# Tuning a minibinder against a HicA family toxin

The target is a bacterial HicA family toxin from a type II toxin-antitoxin system. Its binding site spans the face of a sheet, the surrounding loops and one side of a helix.

Target sequence: MPKLPVISGQEAARVLERAGFDRLNRKQRGKGSHLLLVRHDPTKLITIPDHRELAPGTLRAIIRQADLSVDRFVELLRG

Starting binder, 77 residues: QYTLLGIEFESKAGYDLAVNILVDFIADGKTLADVAREHAREIAALSKDDRKAIAAHFKEIRRLDKAGAIVSIPPNQ

Folding the sequences together gives this model.
């Protein structure tokens, strides 16, 4: 079982994009602390905190909600 | 020209507001009524067509939220 990586919100969002999510374009006007990802089939919206380091529980929740295994997530992360 | 969640907006301003409404609802834990109230001036400044699109957007967010399609990941998890 691969270990859970230590990554940023931006890196996690990039992985979700590789998994078929689209990032919604947003003009930052203030405290835009979240990244918004959408998948269309089936429709799911996931927010990711735009932190330099995601807490392990937060990352696990993102992976689960994106319908990914940890193994698949790590594969997409490393390319 | 500007489409969000299957709803077309006439202007970039309407689209940008729709995105901000989503983020405010999901990230801040506000009710949709609170979000609508906070953006009331911006909504009123839109064209009639974009105000209708915003109303449809609120309805779609409620539908998706009830269906479990909106996942908010708190920052302190």
């Amino acid at each position: 079982m691969p270990k859970l990586p230590v990554i940023s919100g931006q890196e996690a969002a990039r992985v979700l994009e590789r998994a078929g999510f689209d990032r919604l374009n947003r003009k930052q006007r203030g405290k835009g602390s979240h990244l918004l990802l959408v998948r269309h089939d089936p429709t799911k919206l996931i927010t990711i905190p735009d932190h330099r380091e995601l807490a392990p529980g937060t990352l696990r929740a993102i992976i689960r909600q994106a319908d990914l295994s940890v193994d698949r997530f790590v594969e997409l992360l490393r390319g | 020209q500007y489409t969000l969640l299957g709803i077309e907006f006439e202007s970039k301003a309407g689209y940008d507001l729709a995105v901000n409404i989503l983020v405010d609802f999901i990230a801040d834990g506000k009710t949709l009524a609170d979000v609508a109230r906070e953006h009331a001036r911006e909504i009123a400044a839109l064209s009639k067509d974009d105000r209708k699109a915003i109303a449809a957007h609120f309805k779609e967010i409620r539908r998706l939220d009830k269906a479990g399609a909106i996942v908010s990941i708190p920052p302190n998890q």

In the starting model, the binder's first helix lies against target Arg26, His34, Leu36, Leu45 and Thr47. Its third strand runs beside a target strand, forming backbone hydrogen bonds with Leu45 and Thr47.

All structures and outcomes here are computed, and none is confirmed by experiment. Each variant is built from the best design so far, called the reference, and compared with it. Changes are always in the binder.

## 1. Proline 74 to leucine and proline 75 to aspartate

The binder carrying proline 74 to leucine and proline 75 to aspartate is predicted to outperform the starting design in binding the target. In this terminal loop, Pro74 only grazes target Thr58, whereas Leu74 hydrogen-bonds to it through the backbone. Asp75 keeps the proline's contact with target Pro49 and adds hydrogen bonds to His51, Thr58 and the backbone of Ala55. Elsewhere, binder Asp16 meets target Lys27.

Proline has neither a backbone NH nor a polar side chain, so the replacements plausibly suit this polar patch better, though this variant cannot separate their effects. Both enter the reference.

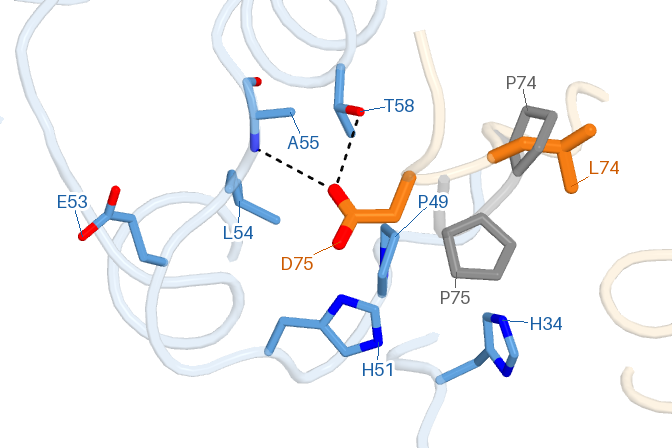
Proline 74 to leucine and proline 75 to aspartate, with old side chains gray, new ones orange, and target residues including Pro49, His51, Ala55 and Thr58 blue. Throughout, dashed lines are the polar contacts of just the one model drawn; only those that persist from model to model count as bonds in the text.

## 2. Isoleucine 70 to phenylalanine

For isoleucine 70 to phenylalanine, predicted binding is flat. Both side chains rest on target Leu45 from the third strand, and neighboring binder Val71 gains contact with target Ile46. Either hydrophobic group seems adequate, and Ile70 stays.

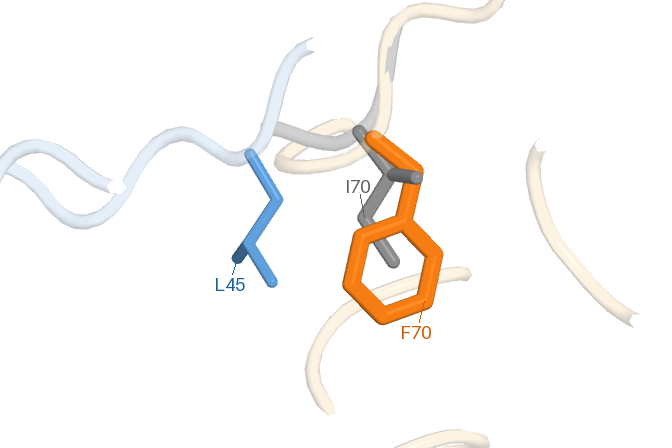
Isoleucine 70 to phenylalanine beside target Leu45.

## 3. Valine 71 to tyrosine and isoleucine 73 to leucine

Taken together, valine 71 to tyrosine and isoleucine 73 to leucine appear to disfavor binding in the model. Tyr71 touches target Ile46 but loses valine's backbone hydrogen bond with Thr47. Ile73 sits among target Ile46, Ala61, Ile62 and Gln65, whereas Leu73 lies against Thr47 and Pro49.

Weaker strand pairing or lost packing against the target helix could each explain the decline. Neither change is kept.

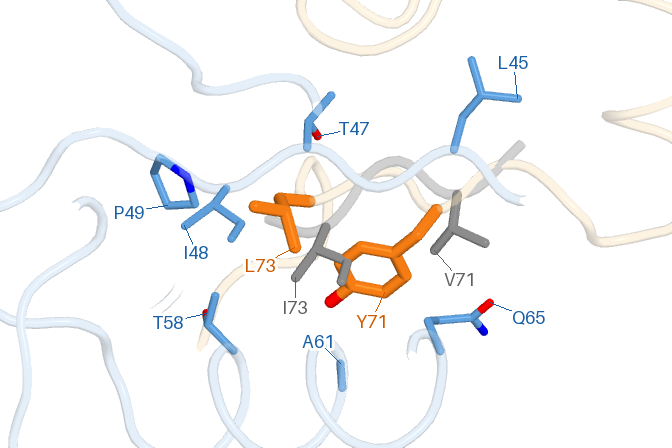
Valine 71 to tyrosine and isoleucine 73 to leucine near target Leu45, Thr47, Pro49, Ala61 and Gln65.

## 4. Alanine 69 to tryptophan

The binder carrying alanine 69 to tryptophan is predicted to underperform the reference. This loop residue keeps its backbone hydrogen bond with target Leu45, and the ring adds contact with Lys44. The contacts do not explain the loss, although bulk may be awkward at the entrance to the paired strand. Ala69 stays.

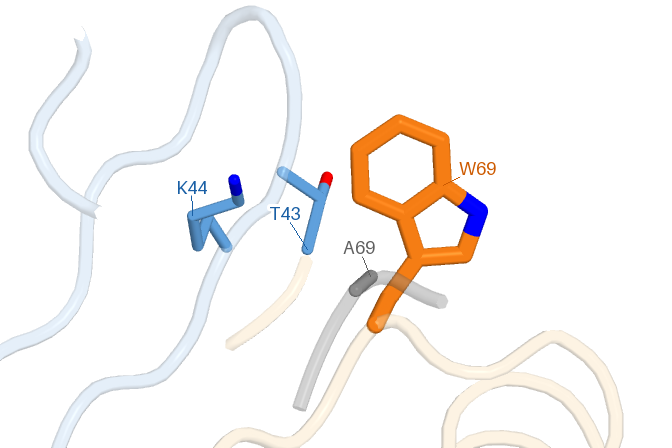
Alanine 69 to tryptophan near target Thr43 and Lys44.

## 5. Aspartate 75 to arginine

For aspartate 75 to arginine, predicted binding is down. Aspartate engages target Pro49, His51, Ala55 and Thr58, while arginine finds no lasting partner. Binder Ile73 also trades target Gln65 for Thr58. A long, positive hydrogen-bond donor probably cannot replace a short, negative acceptor here, and Asp75 is retained.

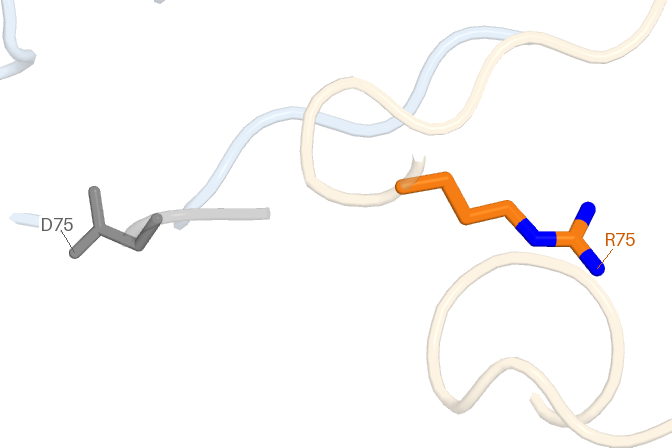
Aspartate 75 to arginine, with the old binder laid onto the new pose and no target residue close enough to draw.

## 6. Leucine 64 to methionine

Taken on its own, leucine 64 to methionine appears to disfavor modelled binding. Both residues touch target Thr43 from the third helix. The differences lie elsewhere: binder Leu5 gains target Val38 and binder Val19 gains target Arg26, while binder Ala27 loses target His34. The more flexible methionine may alter how the binder sits, but the cause is unclear. Leu64 stays.

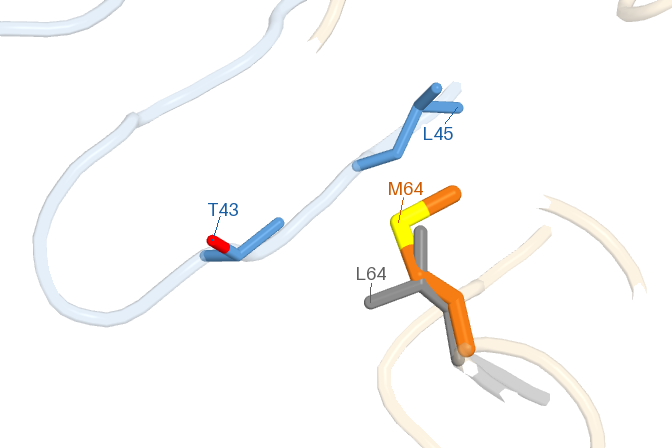
Leucine 64 to methionine near target Thr43 and Leu45.

## 7. Aspartate 28 to glutamine

The binder carrying aspartate 28 to glutamine is expected to match the reference. Neither residue holds a steady target contact from this first-helix position, which may be why removing the charge matters little. Binder Asp16 parts from target Lys27 without evident cost. The reference stands.

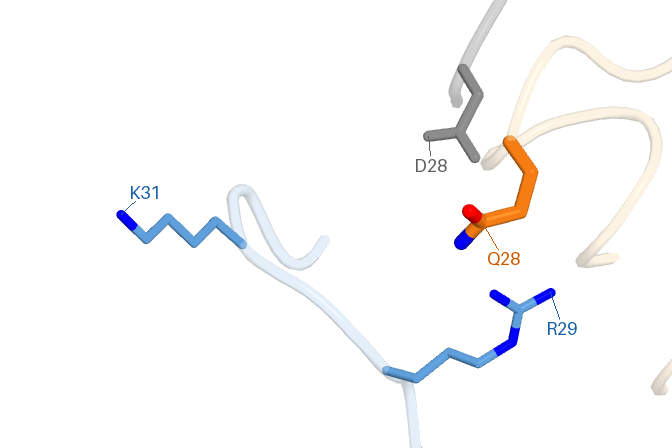
Aspartate 28 to glutamine with target Arg29 and Lys31.

## 8. Valine 19 to tyrosine

For valine 19 to tyrosine, computed binding is flat. On the first helix, valine only brushes target Leu24 and Asn25. Tyrosine lies against both, reaches Arg26 and hydrogen-bonds to the Asn25 backbone. Binder Asp24 gains a salt bridge with target Arg29, while binder Asp16 loses target Lys27.

Added contacts need not bring a gain, perhaps because polar groups must shed water to make them. Val19 stays.

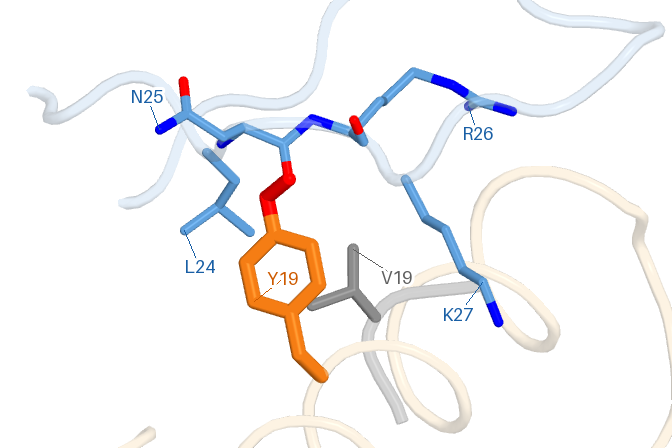
Valine 19 to tyrosine beside target Leu24, Asn25, Arg26 and Lys27.

## 9. Glutamate 10 to lysine

By itself, glutamate 10 to lysine appears neutral for predicted binding. This loop position has no persistent target partner with either charge, so the reversal probably goes unfelt at the interface. It is not kept.

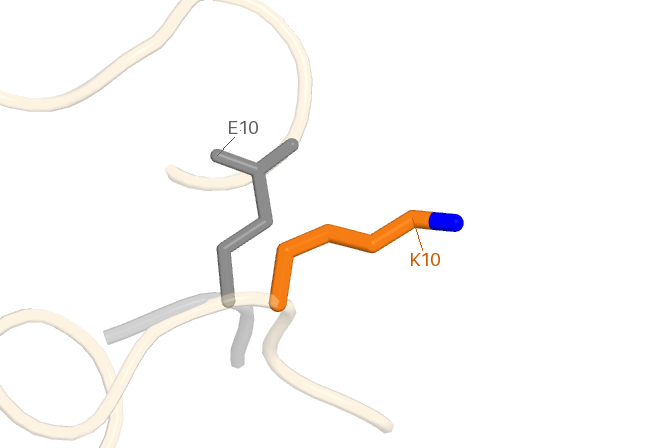
Glutamate 10 to lysine, with no target residue near enough to draw.

## 10. Leucine 22 to phenylalanine and serine 72 to leucine

The binder carrying leucine 22 to phenylalanine and serine 72 to leucine is predicted to bind less well than the reference. Phe22 keeps the contacts with target Leu36 and Leu45, and Leu72 presses on target Thr47, which serine hardly reaches. Binder Asp24 gains a salt bridge with target Arg29. However, binder Ile26 loses target Leu45 and Thr47, and binder Ala27 loses target His34.

The added bulk may lift that end of the first helix off the sheet. Either change could be responsible, and both are dropped.

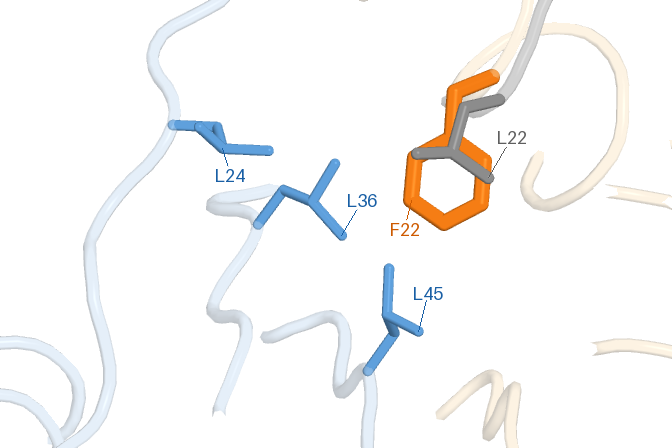
Leucine 22 to phenylalanine near target Leu24, Leu36 and Leu45.

## 11. Alanine 27 to glycine

For alanine 27 to glycine, predicted binding is level. Removing the methyl group leaves this first-helix residue only skimming target His34, which suggests that alanine's contact there contributes little alone. Ala27 stays.

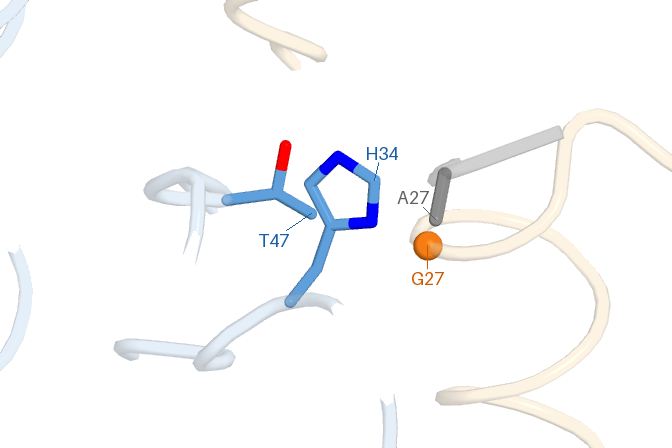
Alanine 27 to glycine near target His34 and Thr47.

## 12. Leucine 22 to isoleucine

Taken alone, leucine 22 to isoleucine appears binding-neutral in the model. Isoleucine keeps target Leu45 but gives up Leu36. A hydrophobic side chain of the same size seems sufficient at this helix position, despite its different branching. The reference keeps Leu22.

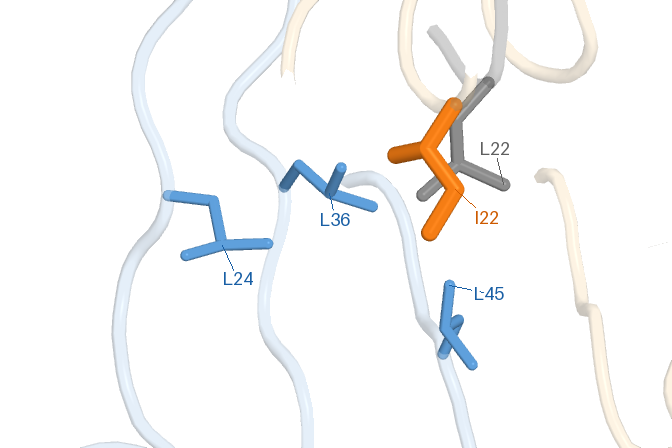
Leucine 22 to isoleucine near target Leu24, Leu36 and Leu45.

## 13. Isoleucine 70 to tryptophan

The binder carrying isoleucine 70 to tryptophan is predicted to underperform the reference. Isoleucine rests on target Leu45, but the tryptophan variant cannot be placed reliably, so its contacts are unknown. Since phenylalanine is tolerated, the larger double ring may exceed the available room. Ile70 stays.

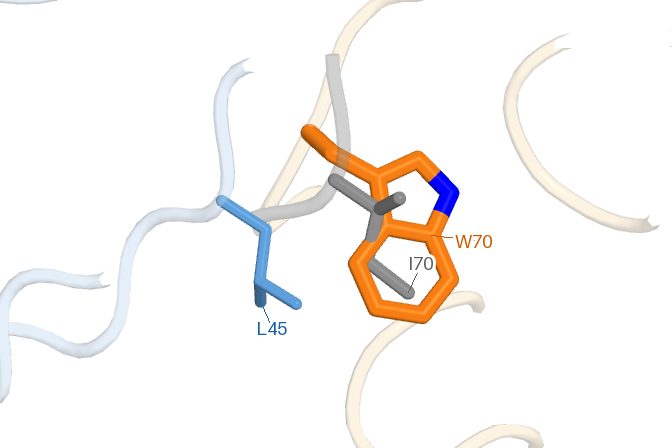
Isoleucine 70 to tryptophan with target Leu45.

## 14. Serine 72 to asparagine

For serine 72 to asparagine, predicted binding is up. From the third strand, serine scarcely reaches target Thr47, whereas asparagine hydrogen-bonds to it. The longer polar side chain plausibly reinforces the strand pairing, and the gain comes despite binder Asp16 losing target Lys27. Asn72 joins the reference.

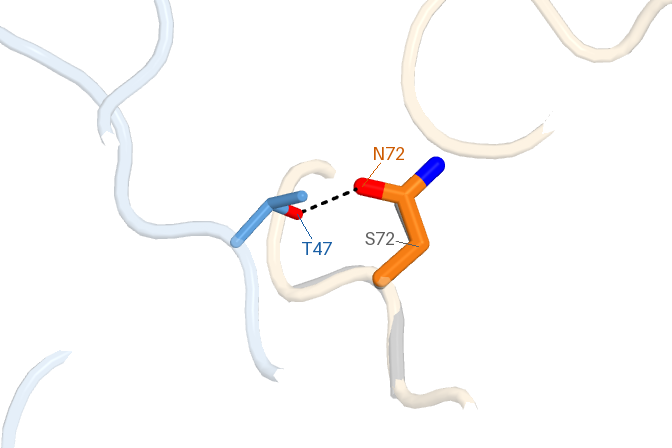
Serine 72 to asparagine beside target Thr47.

## 15. Valine 71 to glutamine

On its own, valine 71 to glutamine appears to disfavor computed binding. The backbone hydrogen bonds with target Leu45 and Thr47 persist, as does the contact with Gln65, so the contacts offer no explanation. Valine's branching next to the backbone favors a strand shape, an advantage that glutamine and the earlier tyrosine may not equal. Val71 stays.

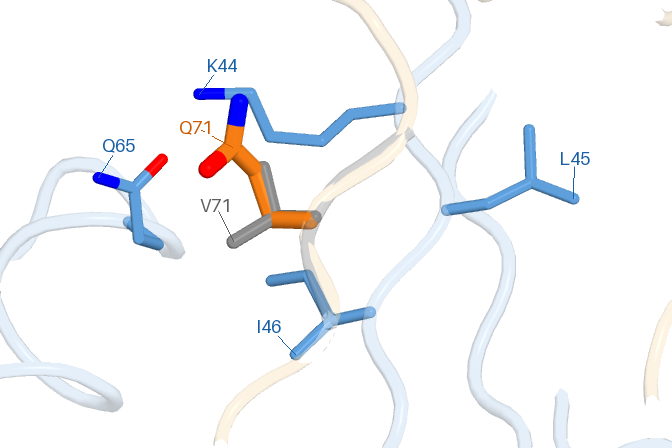
Valine 71 to glutamine near target Lys44, Leu45, Ile46 and Gln65.

## 16. Valine 23 to phenylalanine

The binder carrying valine 23 to phenylalanine is predicted to outperform the reference by a large margin. In the reference, this first-helix valine only grazes target Arg26 and Leu36. Phenylalanine settles against both, along with Leu24 and Asn25. Binder Asp16 and Asn20 also gain contact with target Lys27, with Asn20 hydrogen-bonding to its backbone.

The ring probably fills space that valine leaves open between the target's sheet and loop, and may help steady that loop. Phe23 joins the reference.

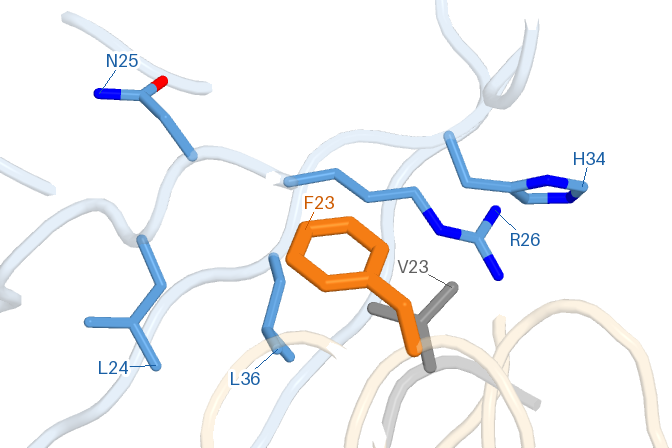
Valine 23 to phenylalanine among target Leu24, Asn25, Arg26, His34 and Leu36.

## 17. Asparagine 20 to glutamine

For asparagine 20 to glutamine, expected binding is flat. The longer amide loses contact with target Lys27 and Gln28, including the hydrogen bond, and merely brushes Arg26. Binder Asp24 also loses its salt bridge with target Arg26. These polar contacts therefore seem dispensable, though Asn20 stays.

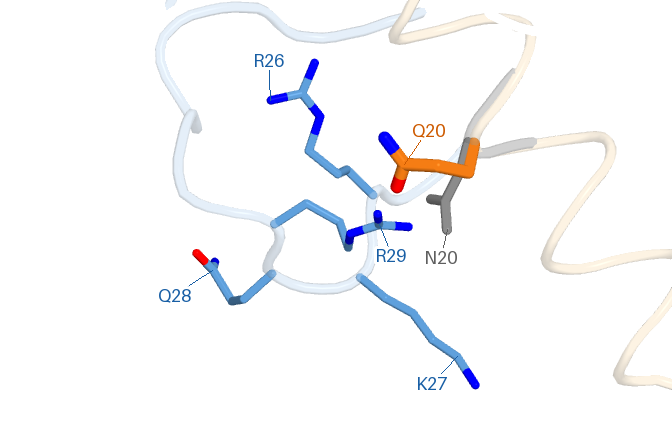
Asparagine 20 to glutamine near target Arg26, Lys27, Gln28 and Arg29.

## 18. Glutamate 8 to arginine and leucine 74 to proline

Together, glutamate 8 to arginine and leucine 74 to proline appear neutral for predicted binding. Position 8, on the second strand, has no steady target contact either way. Restoring Pro74 removes the backbone hydrogen bond to target Thr58, and binder Asp75 loses its bonds to target Ala55 and Thr58. Binder Ile26 gains target Leu36, while binder Ile73 rearranges its hydrogen bonding with target Thr47 and leans against it.

Asp75 still engages target Pro49 and His51, hinting that it matters more than Leu74, although the accompanying change leaves this uncertain. Neither change is kept.

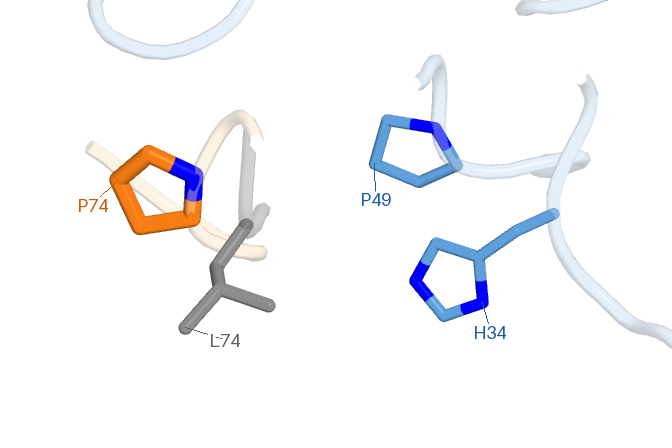
Leucine 74 to proline with target His34 and Pro49.

## The resulting design

The best design combines valine 23 to phenylalanine, serine 72 to asparagine, proline 74 to leucine and proline 75 to aspartate. It is predicted to bind far better than the start, and its interface is modelled with confidence.

Final sequence: QYTLLGIEFESKAGYDLAVNILFDFIADGKTLADVAREHAREIAALSKDDRKAIAAHFKEIRRLDKAGAIVNILDNQ

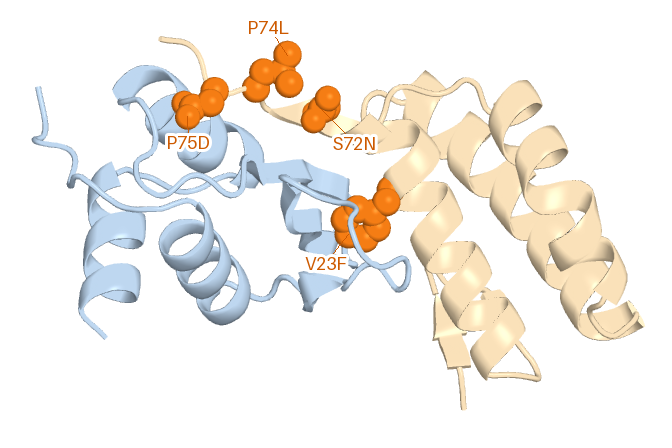
The whole final complex, with the target pale blue, the binder pale orange and side chains that differ from the start as orange spheres.

## What this target wants from a binder

The predictions favor a hydrophobic helix face over the target's sheet. The largest gain comes from an aromatic ring at binder position 23, against target Leu24, Asn25, Arg26 and Leu36. Binder Leu22 and Ile26 cover target Leu45, with isoleucine also acceptable at 22.

They also favor backbone pairing of binder residues 69 to 73 with target Leu45 and Thr47. The preferred side chains are a small alanine at 69, isoleucine or phenylalanine at 70, valine at 71, a hydrogen-bonding asparagine at 72, and isoleucine at 73 facing the target helix. Beyond the strand, a short acidic residue at binder position 75 suits the patch around target His51.

On the binder, the predictions argue against tryptophan at 69 or 70, glutamine at 71, arginine at 75 and methionine at 64, and against pairing Tyr71 with Leu73 or Phe22 with Leu72. The changes tried at 8, 10, 19, 20, 27 and 28 make little difference. Overall, they favor filling the space beside the helix and adding well-placed polar groups while preserving the paired strand.